Target, a bacterial carrier domain-containing protein: MSAANDPEIAAQVRQIVAEALALDPATVKNESLLMADLGAESLDYLDIVFKIERTFGIQITRGEMQKAARGDMSEEEFAPGGVVSEKGLERLRELMPEAKDRIVPGLRPVQILGLFSVQTFVNMVEAKKRGVVV

Starting minibinder: SSPSEIEAALRVLEEAFEKPIQLEKEAKREGSDEEMLAAFALAFDAYEIARATLEPLAGGDDDLLDRMYEELRRRLYARARQ

In silico complex, binder last:
């Protein structure tokens, strides 16, 4: 999967996150959760997204992330009644392997942004650079 | 694009972010993780609107685009503190 990340990309993402949150870069880990561990608020989150998009020449949208996780599933197949299906959970674990311990039954689509870590952004950048279209 | 077009766009975008900013303040007051995540989603939607609005106004001038985003960011943080 993404176990052999490009260390330069990972370092750049950690630096971007640290700068956006006014943290010492040495305290930011690849596994740090943006909201729960680093205290990112919504505007900080967007500042990080903007800087990553500009640094790496990519676009990150919530809709594109949801479409990638859904694949060929309809929205109802992905989250019947507003709760992610078992197939949806398996797809999310493939997309976000770093968050697999938090991708559990009962997950609702609104909660997906709370799963984001520094590693999540590293994986997104690497996927976009390999030409994996989401 | 003219300075008056840019100013008008920035004011519209400030208003687009008002709901997620206020929802986030409410979520923090109540300690509601669910409302906090909903505010993040709305803020992300407003950001997509900001991209669609500002990028054409910049007309490929990356320095202008960066300055417009920085000014929007400054205004939004000021609103969030209120």
């Amino acid at each position: 999967m993404s176990a052999a990340n490009d260390p330069e990309i990972a370092a750049q993402v950690r630096q971007i996150v640290a700068e956006a949150l006014a943290l010492d870069p040495a305290t930011v880990k690849n596994e740090s959760l943006l909201m729960a561990d680093l205290g990112a608020e919504s505007l900080d989150y967007l500042d990080i997204v903007f800087k990553i998009e500009r640094t790496f020449g990519i676009q990150i949208t919530r809709g594109e992330m949801q479409k990638a996780a859904r694949g060929d599933m309809s929205e109802e197949e992905f989250a019947p009644g507003g709760v992610v299906s078992e197939k949806g959970l398996e797809r999310l674990r493939e997309l976000m392997p770093e968050a697999k311990d938090r991708i559990v039954p009962g997950l609702r689509p609104v909660q997906i942004l709370g799963l984001f870590s520094v590693q999540t952004f590293v994986n997104m950048v690497e996927a976009k650079k390999r030409g994996v279209v989401v | 694009s003219s300075p008056s077009e840019i100013e008008a766009a920035l004011r519209v975008l400030e208003e687009a972010f008002e709901k997620p900013i206020q929802l986030e303040k409410e979520a923090k007051r109540e300690g509601s993780d669910e409302e906090m995540l909903a505010a993040f989603a709305l803020a992300f939607d407003a950001y997509e609107i900001a991209r669609a609005t500002l990028e054409p106004l910049a007309g490929g001038d990356d320095d202008l685009l960066d300055r417009m985003y920085e000014e929007l960011r400054r205004r939004l943080y000021a609103r969030a503190r209120q």

The site was largely helical. The target offered a hydrophobic surface that included L43, Y45, L46, V49, F50, M65 and L113, bordered by acidic E41, D44, D47 and E53 and basic R54, R62 and R108. The binder met it with three helices. Each mutant was compared with the baseline, the best design up to that point. All structures and changes in binding were computational predictions, and none was checked by measurement.

## Mutant 1: Y77N

Y77N left computed binding about level. On binder helix 3, tyrosine had rested against target L43 and hydrogen-bonded to target D44, whereas asparagine only grazed L43. Binder F17 and R73 picked up contacts with L43, perhaps compensating. Y77 was retained.

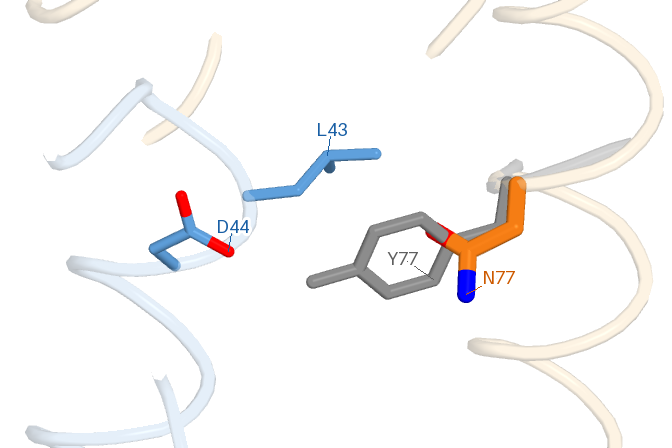
Y77N beside target L43 and D44, with the old side chain gray, the new one orange and target residues blue. These views use one predicted model apiece and draw its polar contacts as dashes; the text goes by what most predictions agree on, which may be fewer bonds.

## Mutant 2: A38E and E55P

With A38E and E55P together, computed binding went up. These helix 2 positions had only brushed target V110 and Q59, respectively, and neither new residue made a lasting contact. Binder F17 gained packing against target L43, and binder R51 against target E53, suggesting an indirect effect that could not be assigned to either mutation. Both entered the baseline.

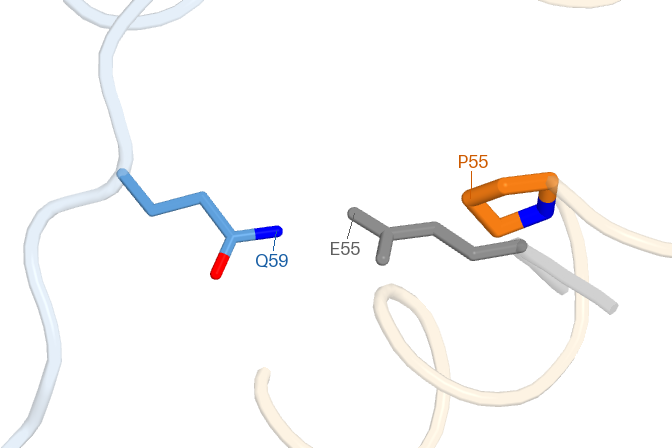
E55P near target Q59.

## Mutant 3: Y47T

Y47T was expected to reduce affinity and was dropped. From helix 2, tyrosine had spanned target L46, V49, F50 and E53, hydrogen-bonding to the last. Threonine reached only L46, apparently too short to cover the patch or meet the carboxylate.

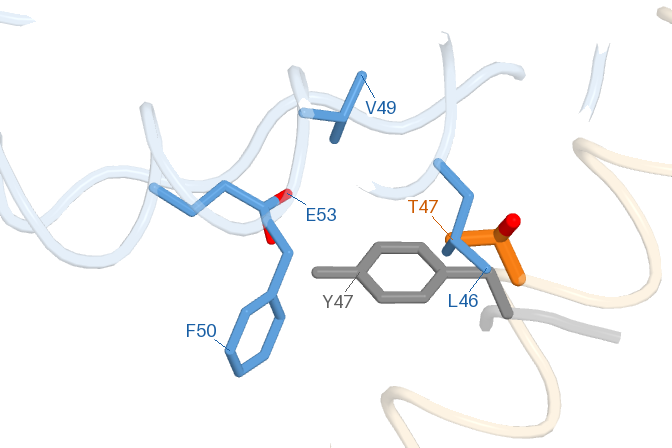
Y47T with target L46, V49, F50 and E53.

## Mutant 4: D66G

Computed binding held steady with D66G. Glycine gave up a salt bridge from helix 3 to target R54, so that charge pair seemed to contribute little. The baseline kept D66.

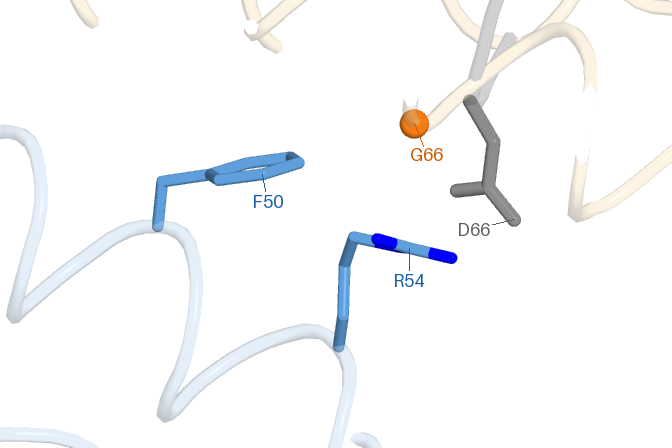
D66G with target F50 and R54.

## Mutant 5: E24D

E24D sent computed binding sharply down and was discarded. The helix 1 glutamate had hydrogen-bonded to the side chain and backbone of target S42, despite the like charge of target E41 nearby. Aspartate, shorter by a methylene, may have been unable to reach, but the mutant could not be placed reliably on the target, leaving its contacts unknown.

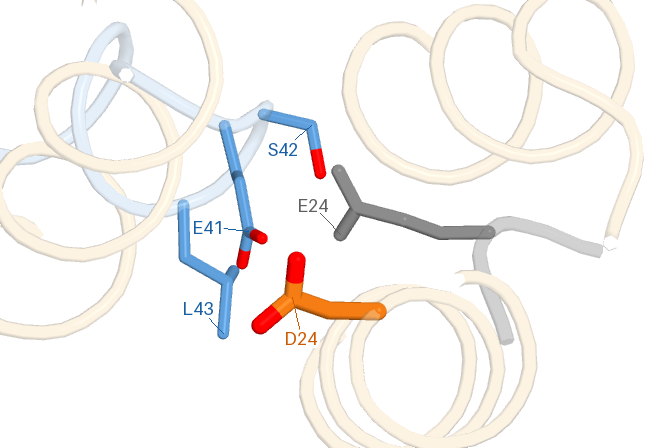
E24D, laid onto the earlier design's pose, with target E41, S42 and L43.

## Mutant 6: P55K

P55K made little difference to predicted affinity. Neither proline nor lysine engaged the target consistently from this helix 2 position, and P55 stayed.

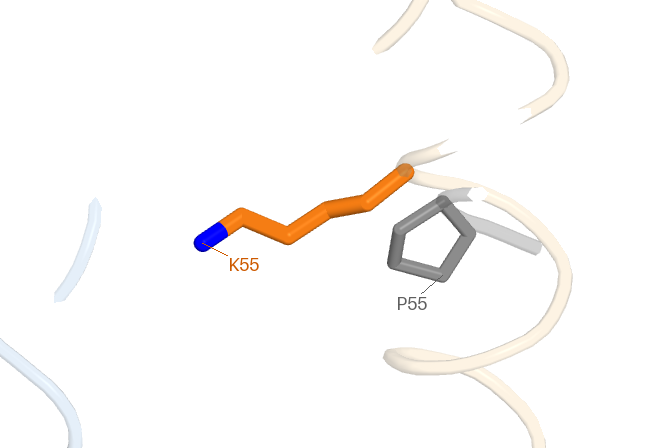
P55K, with no target residue close enough to be drawn.

## Mutant 7: F44L and Y69W

Pairing F44L with Y69W left computed binding essentially unchanged. On helix 2, phenylalanine had lain against target L46, T61, R62 and M65, while leucine only skimmed L46 and R62. On helix 3, tryptophan preserved tyrosine's contact with target F50 and added packing and a hydrogen bond to target D47. A loss and a gain may have cancelled, though neither mutation was tested alone. Neither was kept.

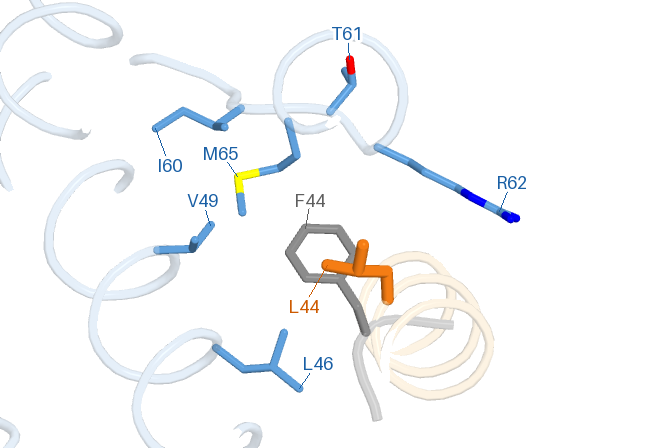
F44L among target L46, V49, I60, T61, R62 and M65.

## Mutant 8: L37V

L37V was expected to enhance affinity and joined the baseline. Leucine on helix 2 had touched target V110, Q111 and L113; valine retained only V110, while binder F44 gained target V49. The helix may have settled differently, but the contacts offered no clear explanation.

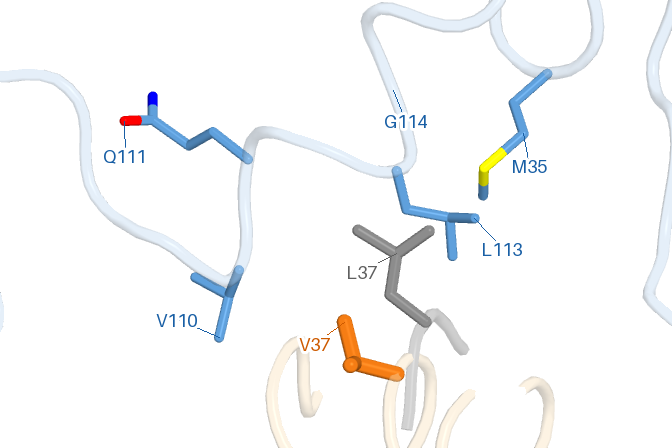
L37V near target V110, Q111 and L113.

## Mutant 9: A43R and Y77F

Computed binding went down with A43R and Y77F. Arginine on helix 2 pressed against target L43 and L46, bringing a charge to a hydrophobic surface where alanine had made scant contact. Phenylalanine still lay against target L43 but lost the hydrogen bonds that tyrosine had made there and at D44. Binder E24 also lost its bond to the backbone of target S42. The earlier tolerance of Y77N cast suspicion on the arginine without isolating it. Both mutations were dropped.

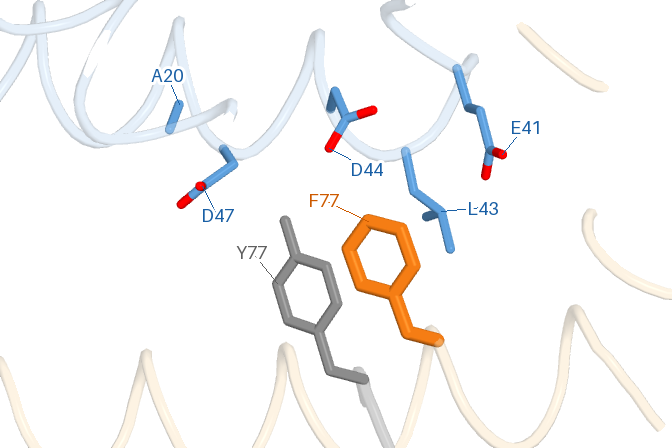
Y77F near target L43, D44 and D47.

## Mutant 10: F40Q

F40Q lowered predicted affinity, so F40 remained. Its ring, on helix 2, had nestled against target E41, S42, Y45 and L113. Glutamine made only glancing contacts, and a flexible polar chain was probably a poor substitute for that broad, nonpolar face.

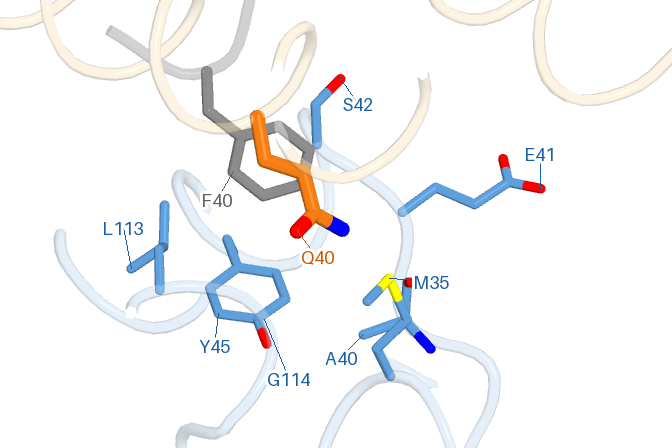
F40Q with target E41, S42, Y45 and L113.

## Mutant 11: K28N

K28N had no appreciable effect on computed binding. Asparagine could not maintain the salt bridge from helix 1 to target E41, which thus appeared dispensable. The mutation was not adopted.

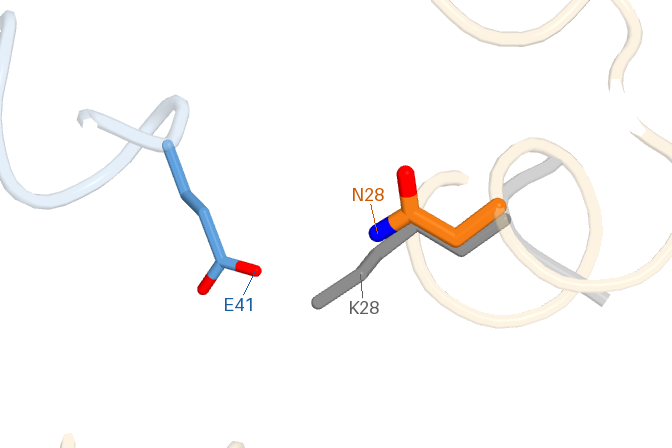
K28N beside target E41.

## Mutant 12: D45M

With D45M, computed binding went up. Aspartate on helix 2 had formed a salt bridge with target R62; methionine packed against that arginine instead. Binder E48 took over the salt bridge, giving up a bond to the R62 backbone, and binder F40 reached target M65. Adding nonpolar contact while preserving a charge pair plausibly explained the gain. This became the baseline.

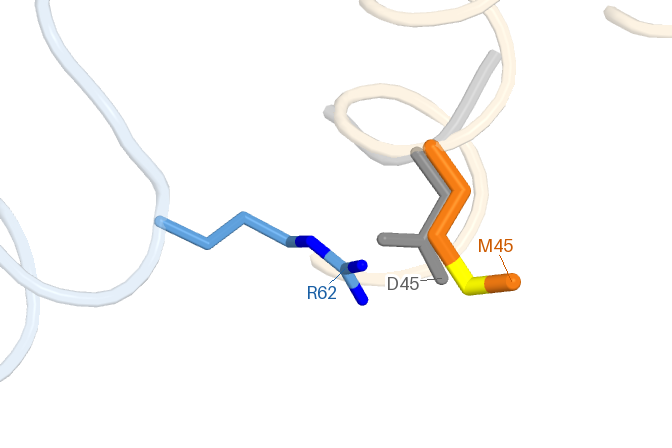
D45M beside target R62.

## Mutant 13: L65A

Predicted affinity stayed about the same after L65A. The helix 3 leucine had hardly reached target R54, so alanine had little contact to lose. The baseline was unchanged.

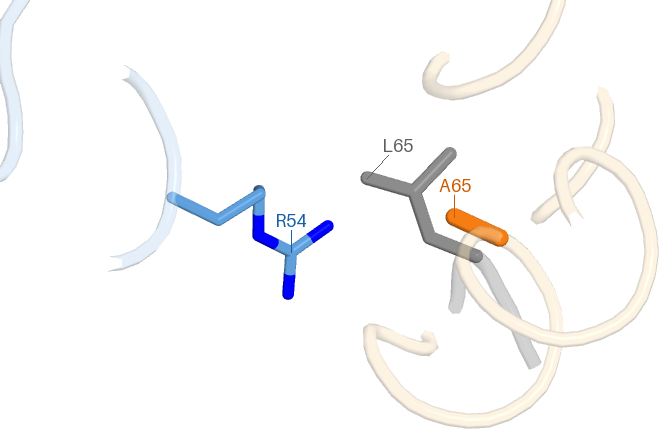
L65A near target R54.

## Mutant 14: F40I

F40I was expected to reduce affinity greatly and was set aside. Isoleucine still met target S42, Y45 and L113 but lost target M65. Hydrophobicity alone seemed insufficient without the ring's shape and reach.

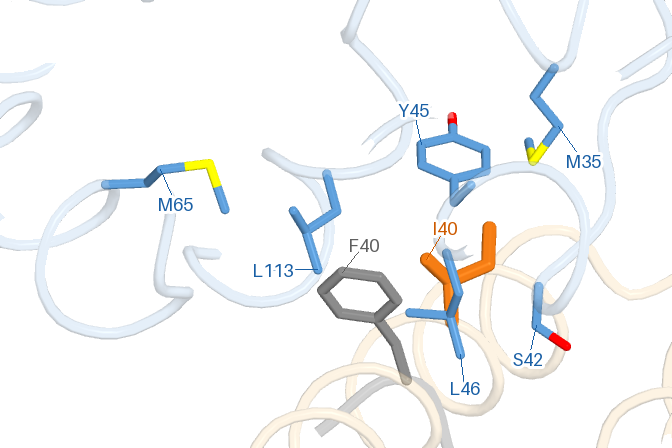
F40I with target S42, Y45, M65 and L113.

## Mutant 15: F40L

Computed binding fell steeply with F40L, which was also discarded. Like isoleucine, leucine kept target S42, Y45 and L113 and missed M65. Moving the branch point did not help, again suggesting a need for the flat ring.

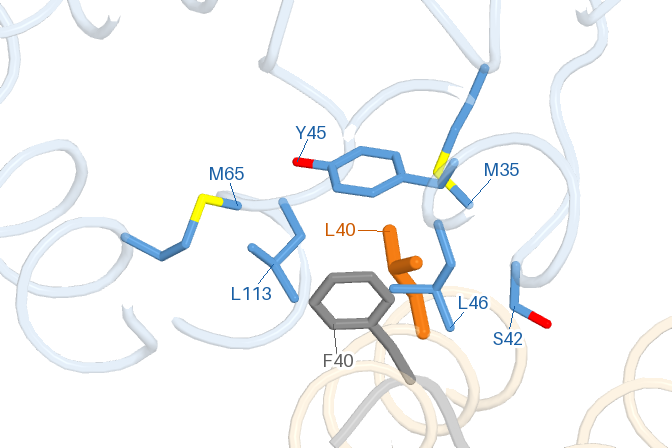
F40L with target S42, Y45, M65 and L113.

## Mutant 16: Y47W

Y47W brought computed binding down, and Y47 stayed. Tryptophan touched target L46 and F50 but lost V49 and the hydrogen bond to E53. Together with the threonine result, this suggested that tyrosine's length and terminal hydroxyl mattered more than bulk.

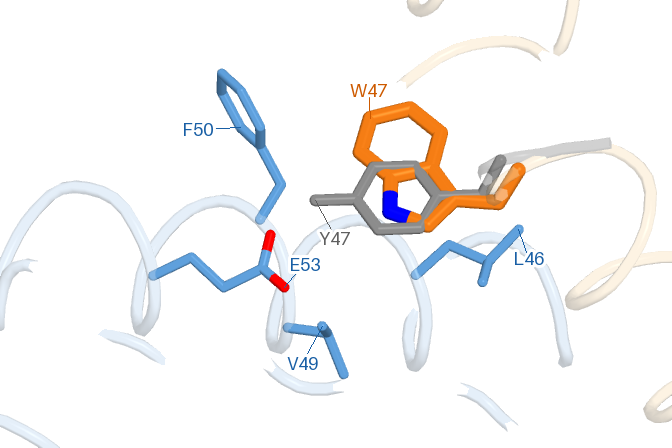
Y47W with target L46, V49, F50 and E53.

## Mutant 17: F40W and Y47R

Combining F40W and Y47R caused a large drop in predicted affinity. Tryptophan retained only target L113, losing S42, Y45 and M65. Arginine kept target L46, formed a salt bridge with E53 and bonded to the I60 backbone, but abandoned V49 and F50. The new polar contacts apparently could not repay the lost packing, although each mutation's share was unknown. Neither was carried forward.

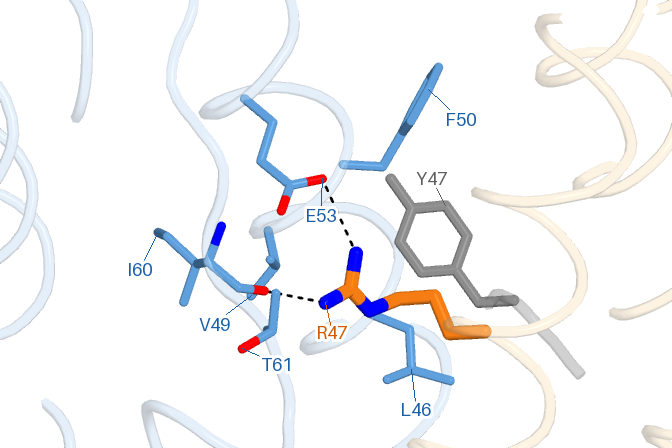
Y47R with target L46, V49, F50, E53 and I60.

## Mutant 18: V37H

V37H was expected to enhance affinity and entered the baseline. Histidine rested against target V110, as valine had. Nearby, binder D33 traded its contact with V110 for packing and a hydrogen bond to target Q111, so the benefit may have come through this neighbor.

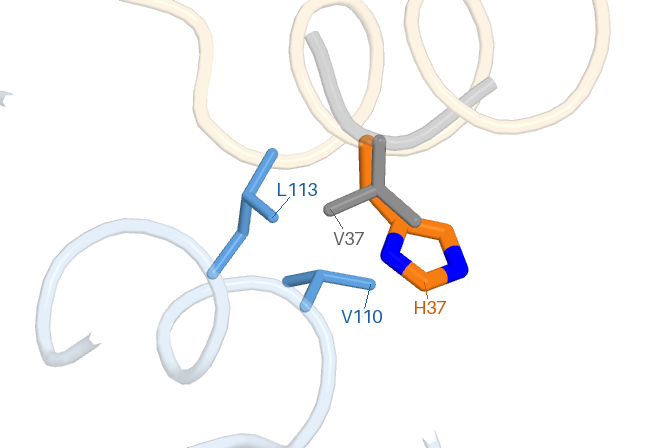
V37H near target V110 and L113.

## The resulting design

The best design overall carried L37H, A38E, D45M and E55P relative to the start. Its computed binding was far stronger, and its interface was predicted with confidence.

Final sequence: SSPSEIEAALRVLEEAFEKPIQLEKEAKREGSDEEMHEAFALAFMAYEIARATLPPLAGGDDDLLDRMYEELRRRLYARARQ

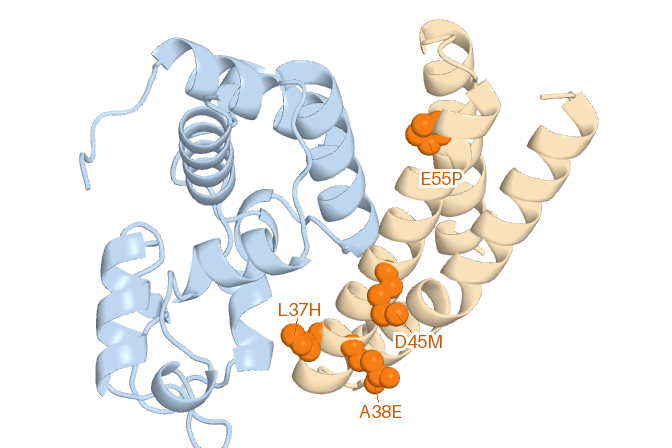
The final complex, with the target pale blue, the binder pale orange and side chains that differ from the start as orange spheres.

The predictions favored phenylalanine at binder position 40, against target S42, Y45, M65 and L113, and tyrosine at 47, covering target L46, V49 and F50 while bonding to E53. They also favored glutamate at 24, long enough to hydrogen-bond to target S42. Binder F44 and R51 extended the interface along helix 2, though their individual contributions were not isolated.

Gains came around this core. Histidine was preferred at 37, beside target V110, and methionine at 45, with binder E48 pairing with target R62, although M45's own contact did not persist in the final model. E38 and P55 were favored as a pair. The salt bridges from binder K28 and D66 and the hydrogen bonds from Y77 each appeared expendable. The predictions argued against shortening E24, exchanging F40 for an aliphatic or polar residue, making Y47 smaller or bulkier, and, more tentatively, placing arginine against the target's L43 and L46.